The target is eukaryotic translation initiation factor 4E from Artemia franciscana, a protein that recognizes the cap of messenger RNA.

Target sequence: MQTEGLMIQNMNNTSSESGEGLEGPHLPTSDELKQWTFYMRDATGQRGNWDKTLQEIHSFDTVKGFWELLYHMAKPSQIKQNPRTKEAKNISIFRKGISPRWEDPANSNGGRFEMNISADKLGSSLEIDKLWEDLILLMIGENFGELNEKIHGVDLAIRRREYRLSLWVGECDEQAKSLMIEKIKSISDVEIRFENHTW

The binder is an antibody Fv, numbered sequentially along each chain.

Starting design: VH: QVQLQESGPGLVKPSQTLSLTCSFSGFSLSTSFMIVGWIRQPSGKGLEWLAHIFPLDYKVYNPSLKSRLTISKDTSKNQVSLKITSVTAADTAVYFCARSRDNVPGDQDWGQGTLVTVSS VL: DIQMTQSTSSLSASVGDRVTITCRASQDINNRLSWYQQKPGKAVKLLIYYASSLQSGVPSRFSGSGSGTDYTLTISSLQQEDFATYFCLQSYSMLWTFGQGTKLEIK

Predicted complex (target, then binder):
């Protein structure tokens, strides 16, 4: 099946209803994930309507569904920023019921761990493509132990000269923040900043 | 430096199960997100992909061999294994394992291969 | 099922020659094409990924080009160590398929 649109075309190229890929009815429990939703935001030409720039694109709750999405998505480095506007494009994957908006009640008392990579840096394309995928794998693979329920989503802002990758979290204390930073450091030595969403 | 080493029985009789193991050094399966695959090459012939295991334990098999193949990962031993049931002479080949980050990235390593002969 | 065709099974050339090897996919594979080198009894070595990206440690005389269904590996000035068999791989599908190989022989 061919996807339509930039990201959708890449998502559905192999998955939708090919008969040869079907197992029997029984990869259910080992294949199951919590439900996650892929969003895209393109604010180009949408002054004053920020809320309407966010599009809910696709949801998954299986490992197969995740890999079929990710395998066919354009990688961060392949997404072109319009050089005439300075507005970012965003891609994100968030837990069902939580949107990638800090106005969302779920997010308003939380924050995010931000990681910035200069797009002008040699090797930045490979670096961001790897980090985006690895952070998502930490999240959906539940690698934060008892803190997993505090993880809300991963957001990537693609800007003219930088990539801004964020792990969004609910309300957490300093001990929880330290443990989350330690886990993120296991996949990358990029500098991490925490930003509160409150106010 | 990443190294992959295949090991196998060398000789297997027809109708038995062929078991292969890929052992990794220079990285850890428990802390690294890698795709691991098995590929084989019969003598004088081309390469045939057999199976992948993806992070989060998603497994993909060559459809023509799927009913006979099982790929698995043992992170405590830092190993990935492949089993092929009901072997015949057509399964005689050099067997390779390989790892990658993604279907296209340039971060790939292959093992040296191990010869398996199926003979009475 | 995506089929990969290398129409030339062997090719003779001399040291210093410019050599091209072609690979055709049965459908558009969106540059998810890799080139590999194999010498007898040796591990397979990745040369090119994403159709045109040079793998680290591979000499710059190797280059890849093409898009859609048609792809080319070029060796700009052939060296003694370059005599080998060359395979393409599509990884557009999770079900990998290799080309049949092109053996590059000394003339």
């Amino acid at each position: 099946m061919q996807t339509e649109g930039l990201m959708i075309q890449n998502m559905n190229n192999t998955s939708s209803e090919s008969g040869e890929g079907l197992e029997g009815p029984h990869l259910p429990t080992s294949d199951e994930l919590k439900q996650w939703t892929f969003y895209m935001r393109d604010a180009t030409g949408q002054r004053g309507n920020w809320d309407k720039t966010l599009q809910e694109i696709h949801s998954f709750d299986t490992v197969k569904g995740f890999w079929e999405l990710l395998y066919h998505m354009a990688k961060p480095s392949q997404i072109k920023q319009n050089p005439r506007t300075k507005e970012a494009k965003n891609i994100s994957i968030f837990r069902k019921g939580i949107s990638p908006r800090w106005e969302d009640p779920a997010n308003s008392n939380g924050g995010r761990f931000e990681m910035n990579i200069s797009a002008d840096k040699l090797g930045s394309s490979l670096e961001i493509d790897k980090l985006w995928e690895d952070l998502i794998l930490l999240m959906i693979g539940e690698n934060f132990g008892e803190l997993n329920e505090k993880i809300h989503g991963v957001d990537l802002a693609i800007r003219r000269r930088e990539y801004r990758l964020s792990l969004w979290v609910g309300e957490c204390d300093e001990q929880a923040k330290s443990l989350m930073i330690e886990k993120i450091k296991s996949i990358s030595d990029v500098e991490i900043r925490f930003e509160n969403h409150t106010w | 430096q990443v190294q992959l080493q295949e090991s196998g029985p060398g000789l297997v009789k027809p109708s038995q199960t062929l078991s292969l193991t890929c052992s990794f050094s220079g990285f850890s399966l428990s802390t690294s997100f890698m795709i691991v695959g098995w590929i084989r090459q019969p003598s004088g012939k081309g390469l045939e992909w057999l199976a992948h295991i993806f992070p989060l334990d998603y497994k993909v098999y060559n459809p023509s061999l799927k009913s006979r193949l099982t790929i698995s990962k043992d992170t405590s031993k830092n190993q990935v294994s492949l089993k092929i049931t009901s072997v015949t002479a057509a399964d005689t080949a050099v067997y390779f394992c390989a790892r990658s980050r993604d279907n296209v990235p340039g971060d790939q390593d292959w093992g040296q291969g191990t010869l398996v002969t199926v003979s009475s | 099922d995506i089929q990969m065709t290398q129409s030339t099974s062997s090719l003779s050339a001399s040291v210093g020659d410019r050599v091209t090897i072609t690979c055709r996919a049965s459908q558009d594979i969106n540059n998810r094409l890799s080139w590999y080198q194999q010498k007898p009894g040796k591990a397979v070595k990745l040369l090119i990924y994403y159709a045109s990206s040079l793998q680290s440690g591979v000499p710059s005389r190797f280059s890849g080009s093409g898009s859609g269904t048609d792809y080319t590996l070029t060796i700009s000035s052939l060296q003694q160590e370059d005599f080998a068999t060359y395979f393409c791989l599509q990884s557009y599908s999770m079900l990998w398929t290799f080309g049949q190989g092109t053996k590059l022989e000394i003339k």

The site is mostly helical. It includes the target's hydrophobic Val63, Trp67, Tyr71, Leu137, Leu138 and Ile140, along with the charged Lys75, Asp129, Lys130, Glu133 and Asp134. All structures here, and all verdicts on whether a mutation strengthens, weakens or maintains binding, come from computation rather than experiment. Each variant is built on the running best, initially the starting design, and compared with it.

The first variant is VH Y58K in CDR-H2, where Tyr58 lies against the target's Val63, Lys64 and Trp67. The mutation is expected to reduce affinity sharply, and no reliable pose emerges. Lysine probably cannot replace the ring's broad packing surface, and it would put a positive charge near Lys64.

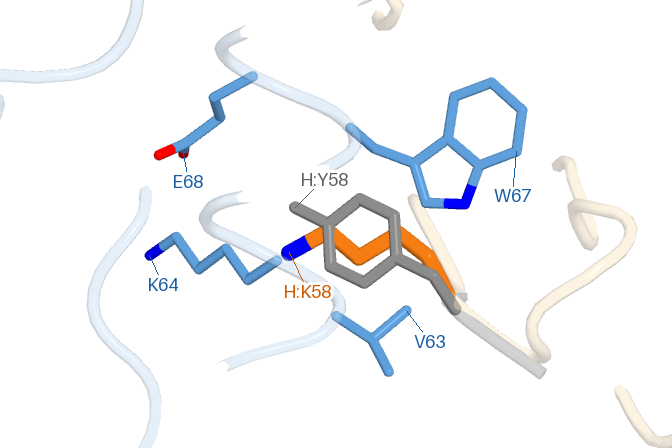
VH Y58K is overlaid on the earlier pose near Val63, Lys64, Trp67 and Glu68, with the old side chain gray, the new one orange and target residues blue. Throughout, dashed lines are the polar contacts of just the one model drawn; some don't hold up in repeat predictions, and the text doesn't count them.

In CDR-H1, VH F33W replaces a phenylalanine that contacts the target's Asp134, Leu137 and Leu138. This variant badly underperforms in silico and cannot be placed with confidence. Aromatic character is preserved, so the likely problem is fitting a larger ring against the helix.

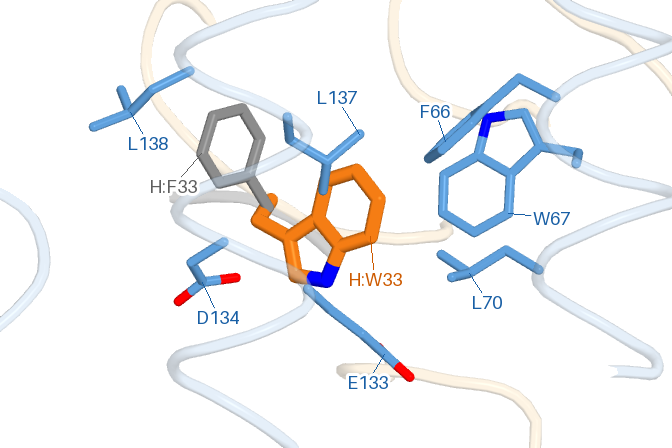
VH F33W is overlaid on the earlier pose, with target residues including Asp134, Leu137 and Leu138.

VH P55I and VH D102Y are tested together. Pro55 rests on the target's Trp67 and Leu137 and hydrogen-bonds to Trp67 through its backbone. Asp102, in CDR-H3, forms a salt bridge with Lys75 but sits near the like-charged Glu133. The pair is predicted to impair binding severely, leaving the pose uncertain. Losing proline may reshape CDR-H2, or tyrosine may crowd the interface, but the effects cannot be separated.

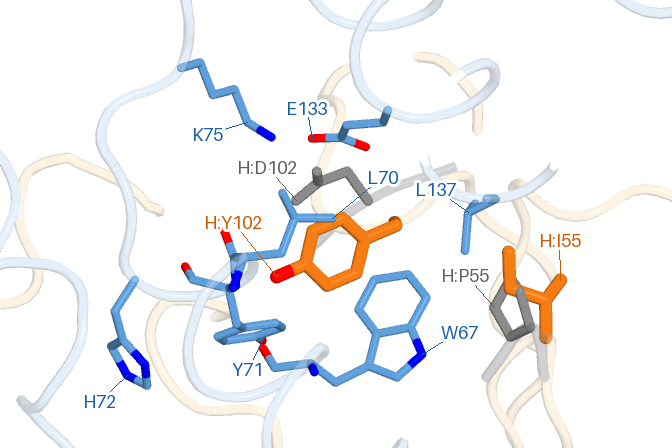
VH P55I and D102Y are overlaid on the earlier pose near the target's Trp67, Tyr71, Lys75, Glu133 and Leu137.

Another variant pairs VL Y92R with VL S93N in CDR-L3. Tyr92 only grazes the target's Tyr71 and His72, while Ser93 makes a backbone hydrogen bond to Tyr71. Together they are expected to hurt considerably, and no dependable complex results. A change in loop shape is possible, though these light contacts do little to explain so large a loss.

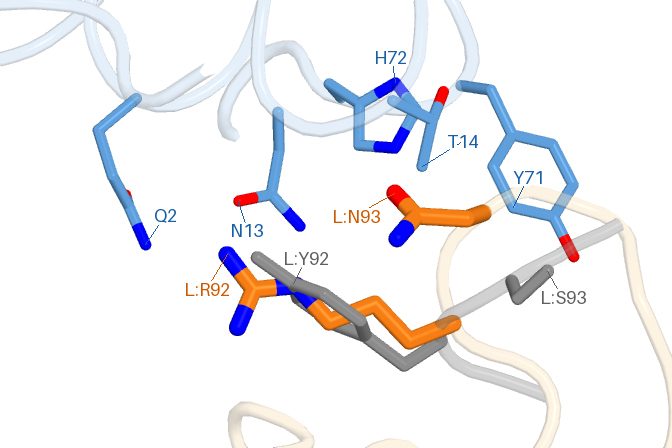
VL Y92R and S93N are overlaid on the earlier pose, with target residues including Tyr71 and His72.

In the same loop, VL M94K replaces a methionine nestled against the target's Trp67, Glu68 and Tyr71. Affinity is expected to fall steeply, with no trustworthy pose. Although lysine could in principle pair with Glu68, burying its charge beside the aromatic rings probably costs more. The starting design is still the running best.

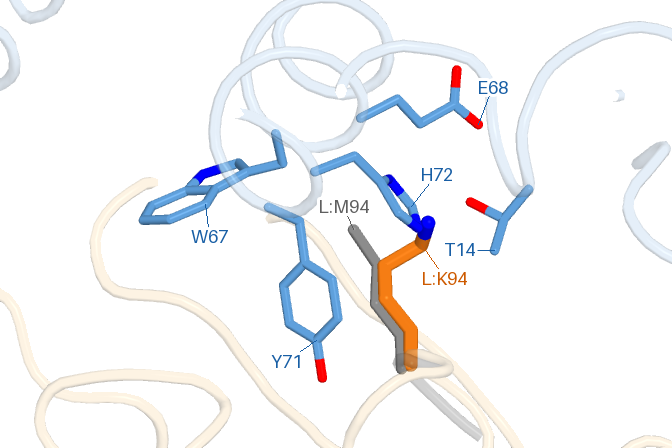
VL M94K is overlaid on the earlier pose near the target's Trp67, Glu68, Tyr71 and His72.

VL Y92S removes the ring that brushes the target's Tyr71 and His72. It is predicted to improve binding and becomes the running best. Ser92 has only slight contact with Tyr71, the pose shifts, and VH Asp107 loses its salt bridge with Lys130. These contacts do not account for the gain, which may come from the repositioning.

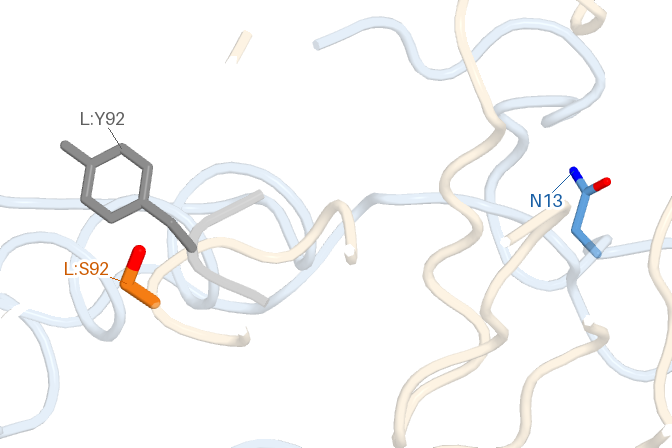
VL Y92S is shown with the target's Asn13.

On this background, VH G106D adds a side chain to a CDR-H3 position with no steady target contact. The variant underperforms in silico and is set aside. Asp106 meets the target's Leu126 and forms a salt bridge with Lys130, but the pose moves and VL Met94 loses contact with Trp67. In this setting, the lost packing may outweigh the new charge pair.

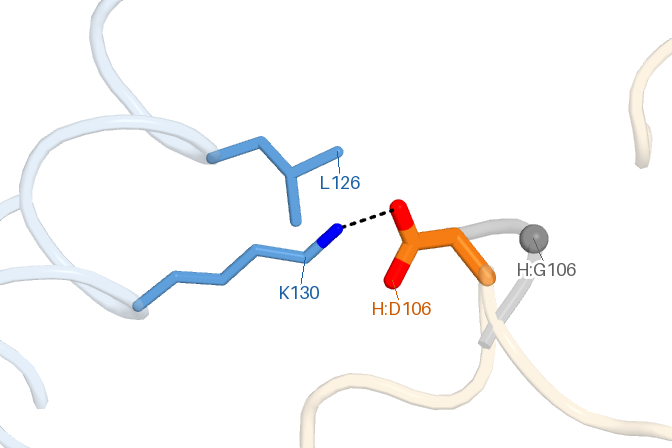
VH G106D is shown near the target's Leu126 and Lys130, with the old binder overlaid on the new pose.

VL S92L puts a hydrophobic side chain where serine skims the target's Tyr71. It is expected to reduce affinity, so Ser92 stays. The pose shifts, yet leucine makes the same marginal contact, leaving no clear explanation for the loss.

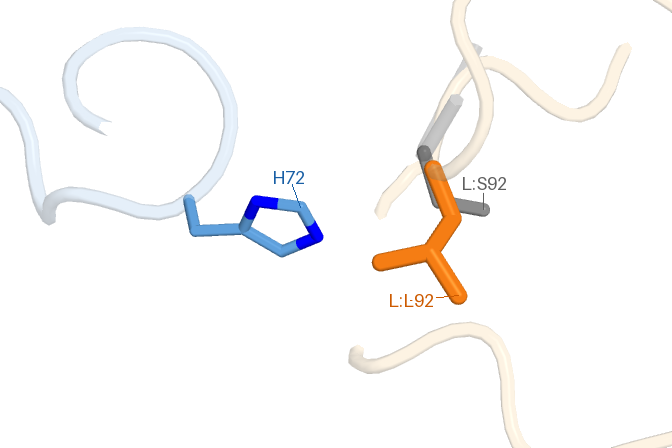
VL S92L is shown near the target's His72, with the old binder overlaid on the new pose.

Next, VH N103S is combined with VL R32S. In the running best, VH Asn103 only brushes the target's Lys75, and VL Arg32, in CDR-L1, hydrogen-bonds to Gln78. The combination is expected to enhance affinity, and both mutations are carried forward. In a shifted pose, Ser103 lies against Asp129 and hydrogen-bonds to Glu133, while Ser32 has no lasting contact. A small hydroxyl side chain plausibly suits this acidic stretch of helix, although neither mutation can be credited alone.

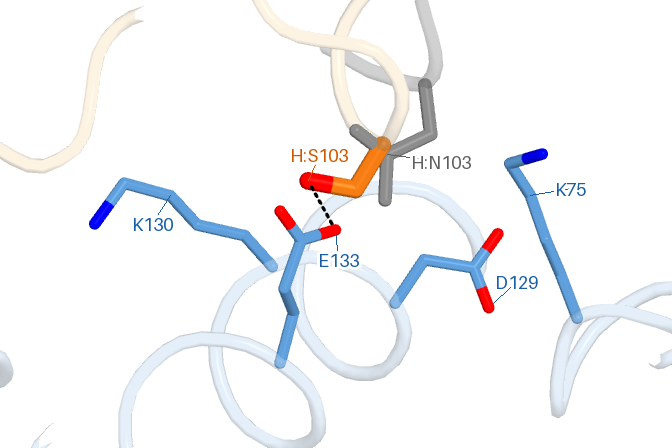
VH N103S is shown near the target's Lys75, Asp129, Lys130 and Glu133, with the old binder overlaid on the new pose.

VL Y50F and VL S93T follow. At this stage Tyr50, in CDR-L2, has no steady contact, and Ser93 just reaches the target's Tyr71. Predicted binding is essentially unchanged, and the running best stands. The pose shifts, with Phe50 grazing Gln78 and Thr93 grazing Tyr71. Conservative changes at such lightly engaged positions probably have little to gain or lose.

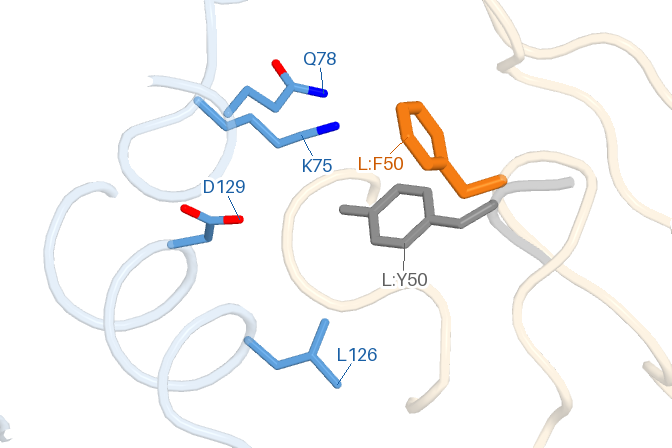
VL Y50F is shown with the target's Lys75, Gln78, Leu126 and Asp129.

VH P55W and VH R101W introduce two tryptophans. Pro55 still engages the target's Trp67 and Leu137, while Arg101 forms salt bridges with Glu133 and Asp134 despite lying near Lys130. This variant is predicted to impair binding greatly, and its placement is unresolved. Bulk in proline's compact niche, the loss of arginine's charge, or both could be responsible.

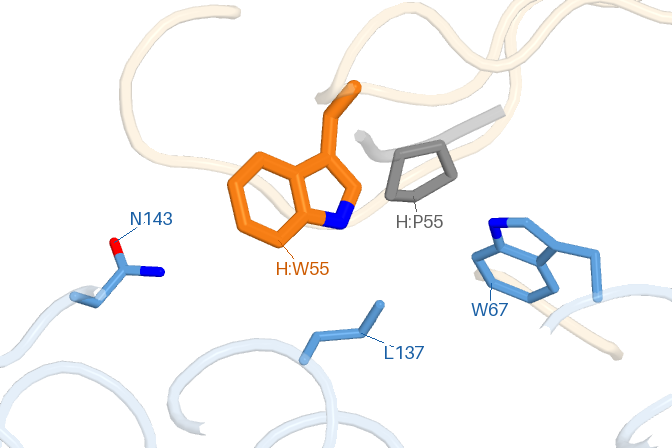
VH P55W is overlaid on the earlier pose near the target's Trp67, Leu137 and Asn143.

A broader variant combines VH F33Y, L56V and S103N with VL Y50L. Phe33 contacts the target's Asp134, Leu137 and Leu138, and Leu56 contacts Val63, Leu137, Ile140 and Gly141. Ser103 engages Asp129 and Glu133, while Tyr50 has no stable partner. The set is expected to hurt substantially and yields no credible pose, so it is discarded. An added hydroxyl at 33, a shorter reach at 56 and a disturbed hydrogen bond at 103 are all possible causes.

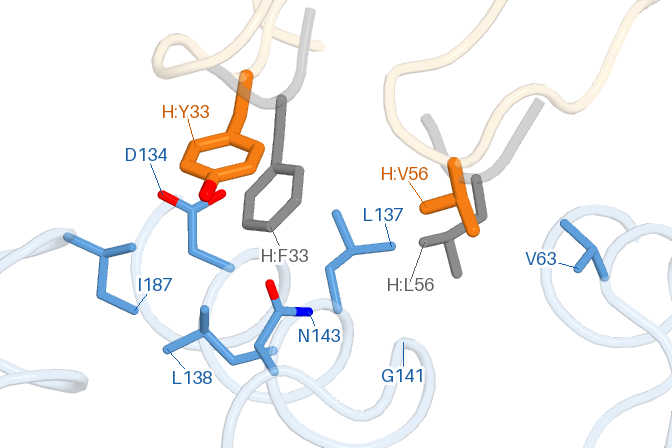
VH F33Y and L56V are overlaid on the earlier pose, with target residues including Val63, Asp134, Leu137, Leu138 and Gly141.

VH D102P and G106D are then combined with VL S91Y and S92Y. Asp102 touches the target's Tyr71 and pairs with Lys75, but remains near Glu133. Gly106 has no steady contact, and both VL serines only skim Tyr71. The variant outperforms the running best in silico and replaces it, with all four mutations retained.

In the shifted pose, Pro102 fits against Trp67 and Glu133 and makes a backbone hydrogen bond to Tyr71, while the VL tyrosines stay peripheral. Asp106 and VH Asp107 both form salt bridges with Lys130. VH Arg101 gains packing with Lys130 but loses its bridge to Glu133, and VH Ser103 trades contact with Asp129 for Lys75. Proline may relieve charge repulsion and stiffen CDR-H3, though its contribution is not isolated. G106D alone was predicted to hurt, and S92Y reverses an earlier gain, so their effects either depend on context or are outweighed here.

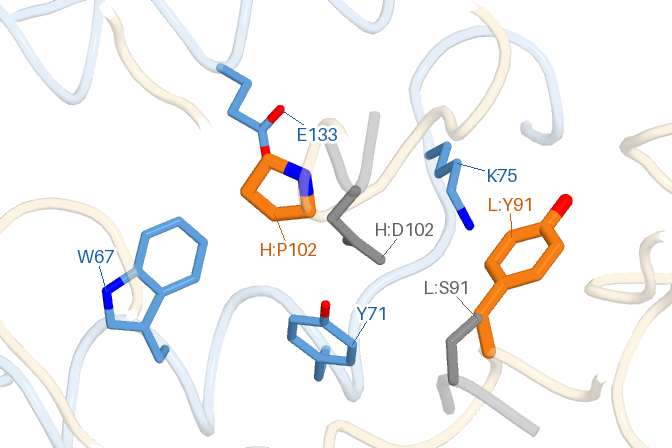
VH D102P and VL S91Y are shown with the target's Trp67, Tyr71, Lys75 and Glu133.

VL Y50R replaces a tyrosine that now leans on the target's Lys75. It is expected to leave affinity about the same and is not adopted. Arg50 forms a salt bridge with Asp129 as the pose shifts. VH Leu56 reaches Phe66, and VH Arg101 regains Glu133 and swaps its repulsion with Lys130 for a hydrogen bond to that residue's backbone. However, VH Pro102 loses its hydrogen bond to Tyr71, and VL Tyr49 loses contact with Leu126. The gains and losses appear to cancel.

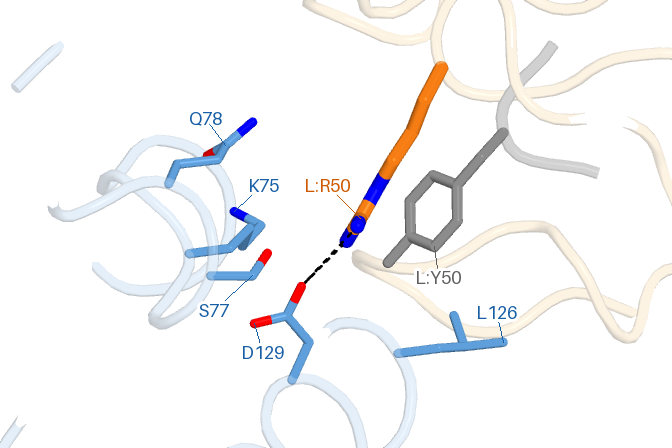
VL Y50R is shown with the target's Lys75, Ser77, Gln78, Leu126 and Asp129.

The overall best design carries VH D102P, N103S and G106D with VL R32S and S91Y, while VL position 92 has returned to tyrosine. It far outperforms the starting design in silico, and its interface is predicted with confidence.

Final design: VH: QVQLQESGPGLVKPSQTLSLTCSFSGFSLSTSFMIVGWIRQPSGKGLEWLAHIFPLDYKVYNPSLKSRLTISKDTSKNQVSLKITSVTAADTAVYFCARSRPSVPDDQDWGQGTLVTVSS VL: DIQMTQSTSSLSASVGDRVTITCRASQDINNSLSWYQQKPGKAVKLLIYYASSLQSGVPSRFSGSGSGTDYTLTISSLQQEDFATYFCLQYYSMLWTFGQGTKLEIK

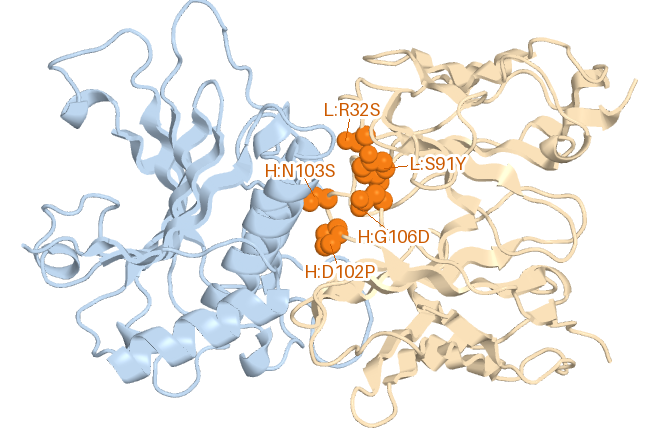
The final complex is shown with the target pale blue, the binder pale orange and side chains that differ from the start as orange spheres.

The predictions favor closely fitted aromatic and nonpolar side chains over the target's Val63, Trp67, Tyr71 and Leu137. VH Phe33, Phe54, Pro55, Leu56 and Tyr58, together with VL Met94, supply this core. Lysine at VH 58 or VL 94 and tryptophan at VH 33 are best avoided, and every combination that alters Pro55 or Leu56 also fares poorly.

Along the charged part of the site, the favored CDR-H3 offers Arg101 to Asp134, a compact Pro102 to Trp67 and Tyr71, a small polar Ser103 to Glu133, Val104 to Leu126, and acidic Asp106 and Asp107 to Lys130, although the changes there are supported only in combination. VL position 50 accepts phenylalanine or arginine with little predicted effect. A new salt bridge is not enough by itself, particularly when it comes at the expense of contacts with Trp67 or Tyr71.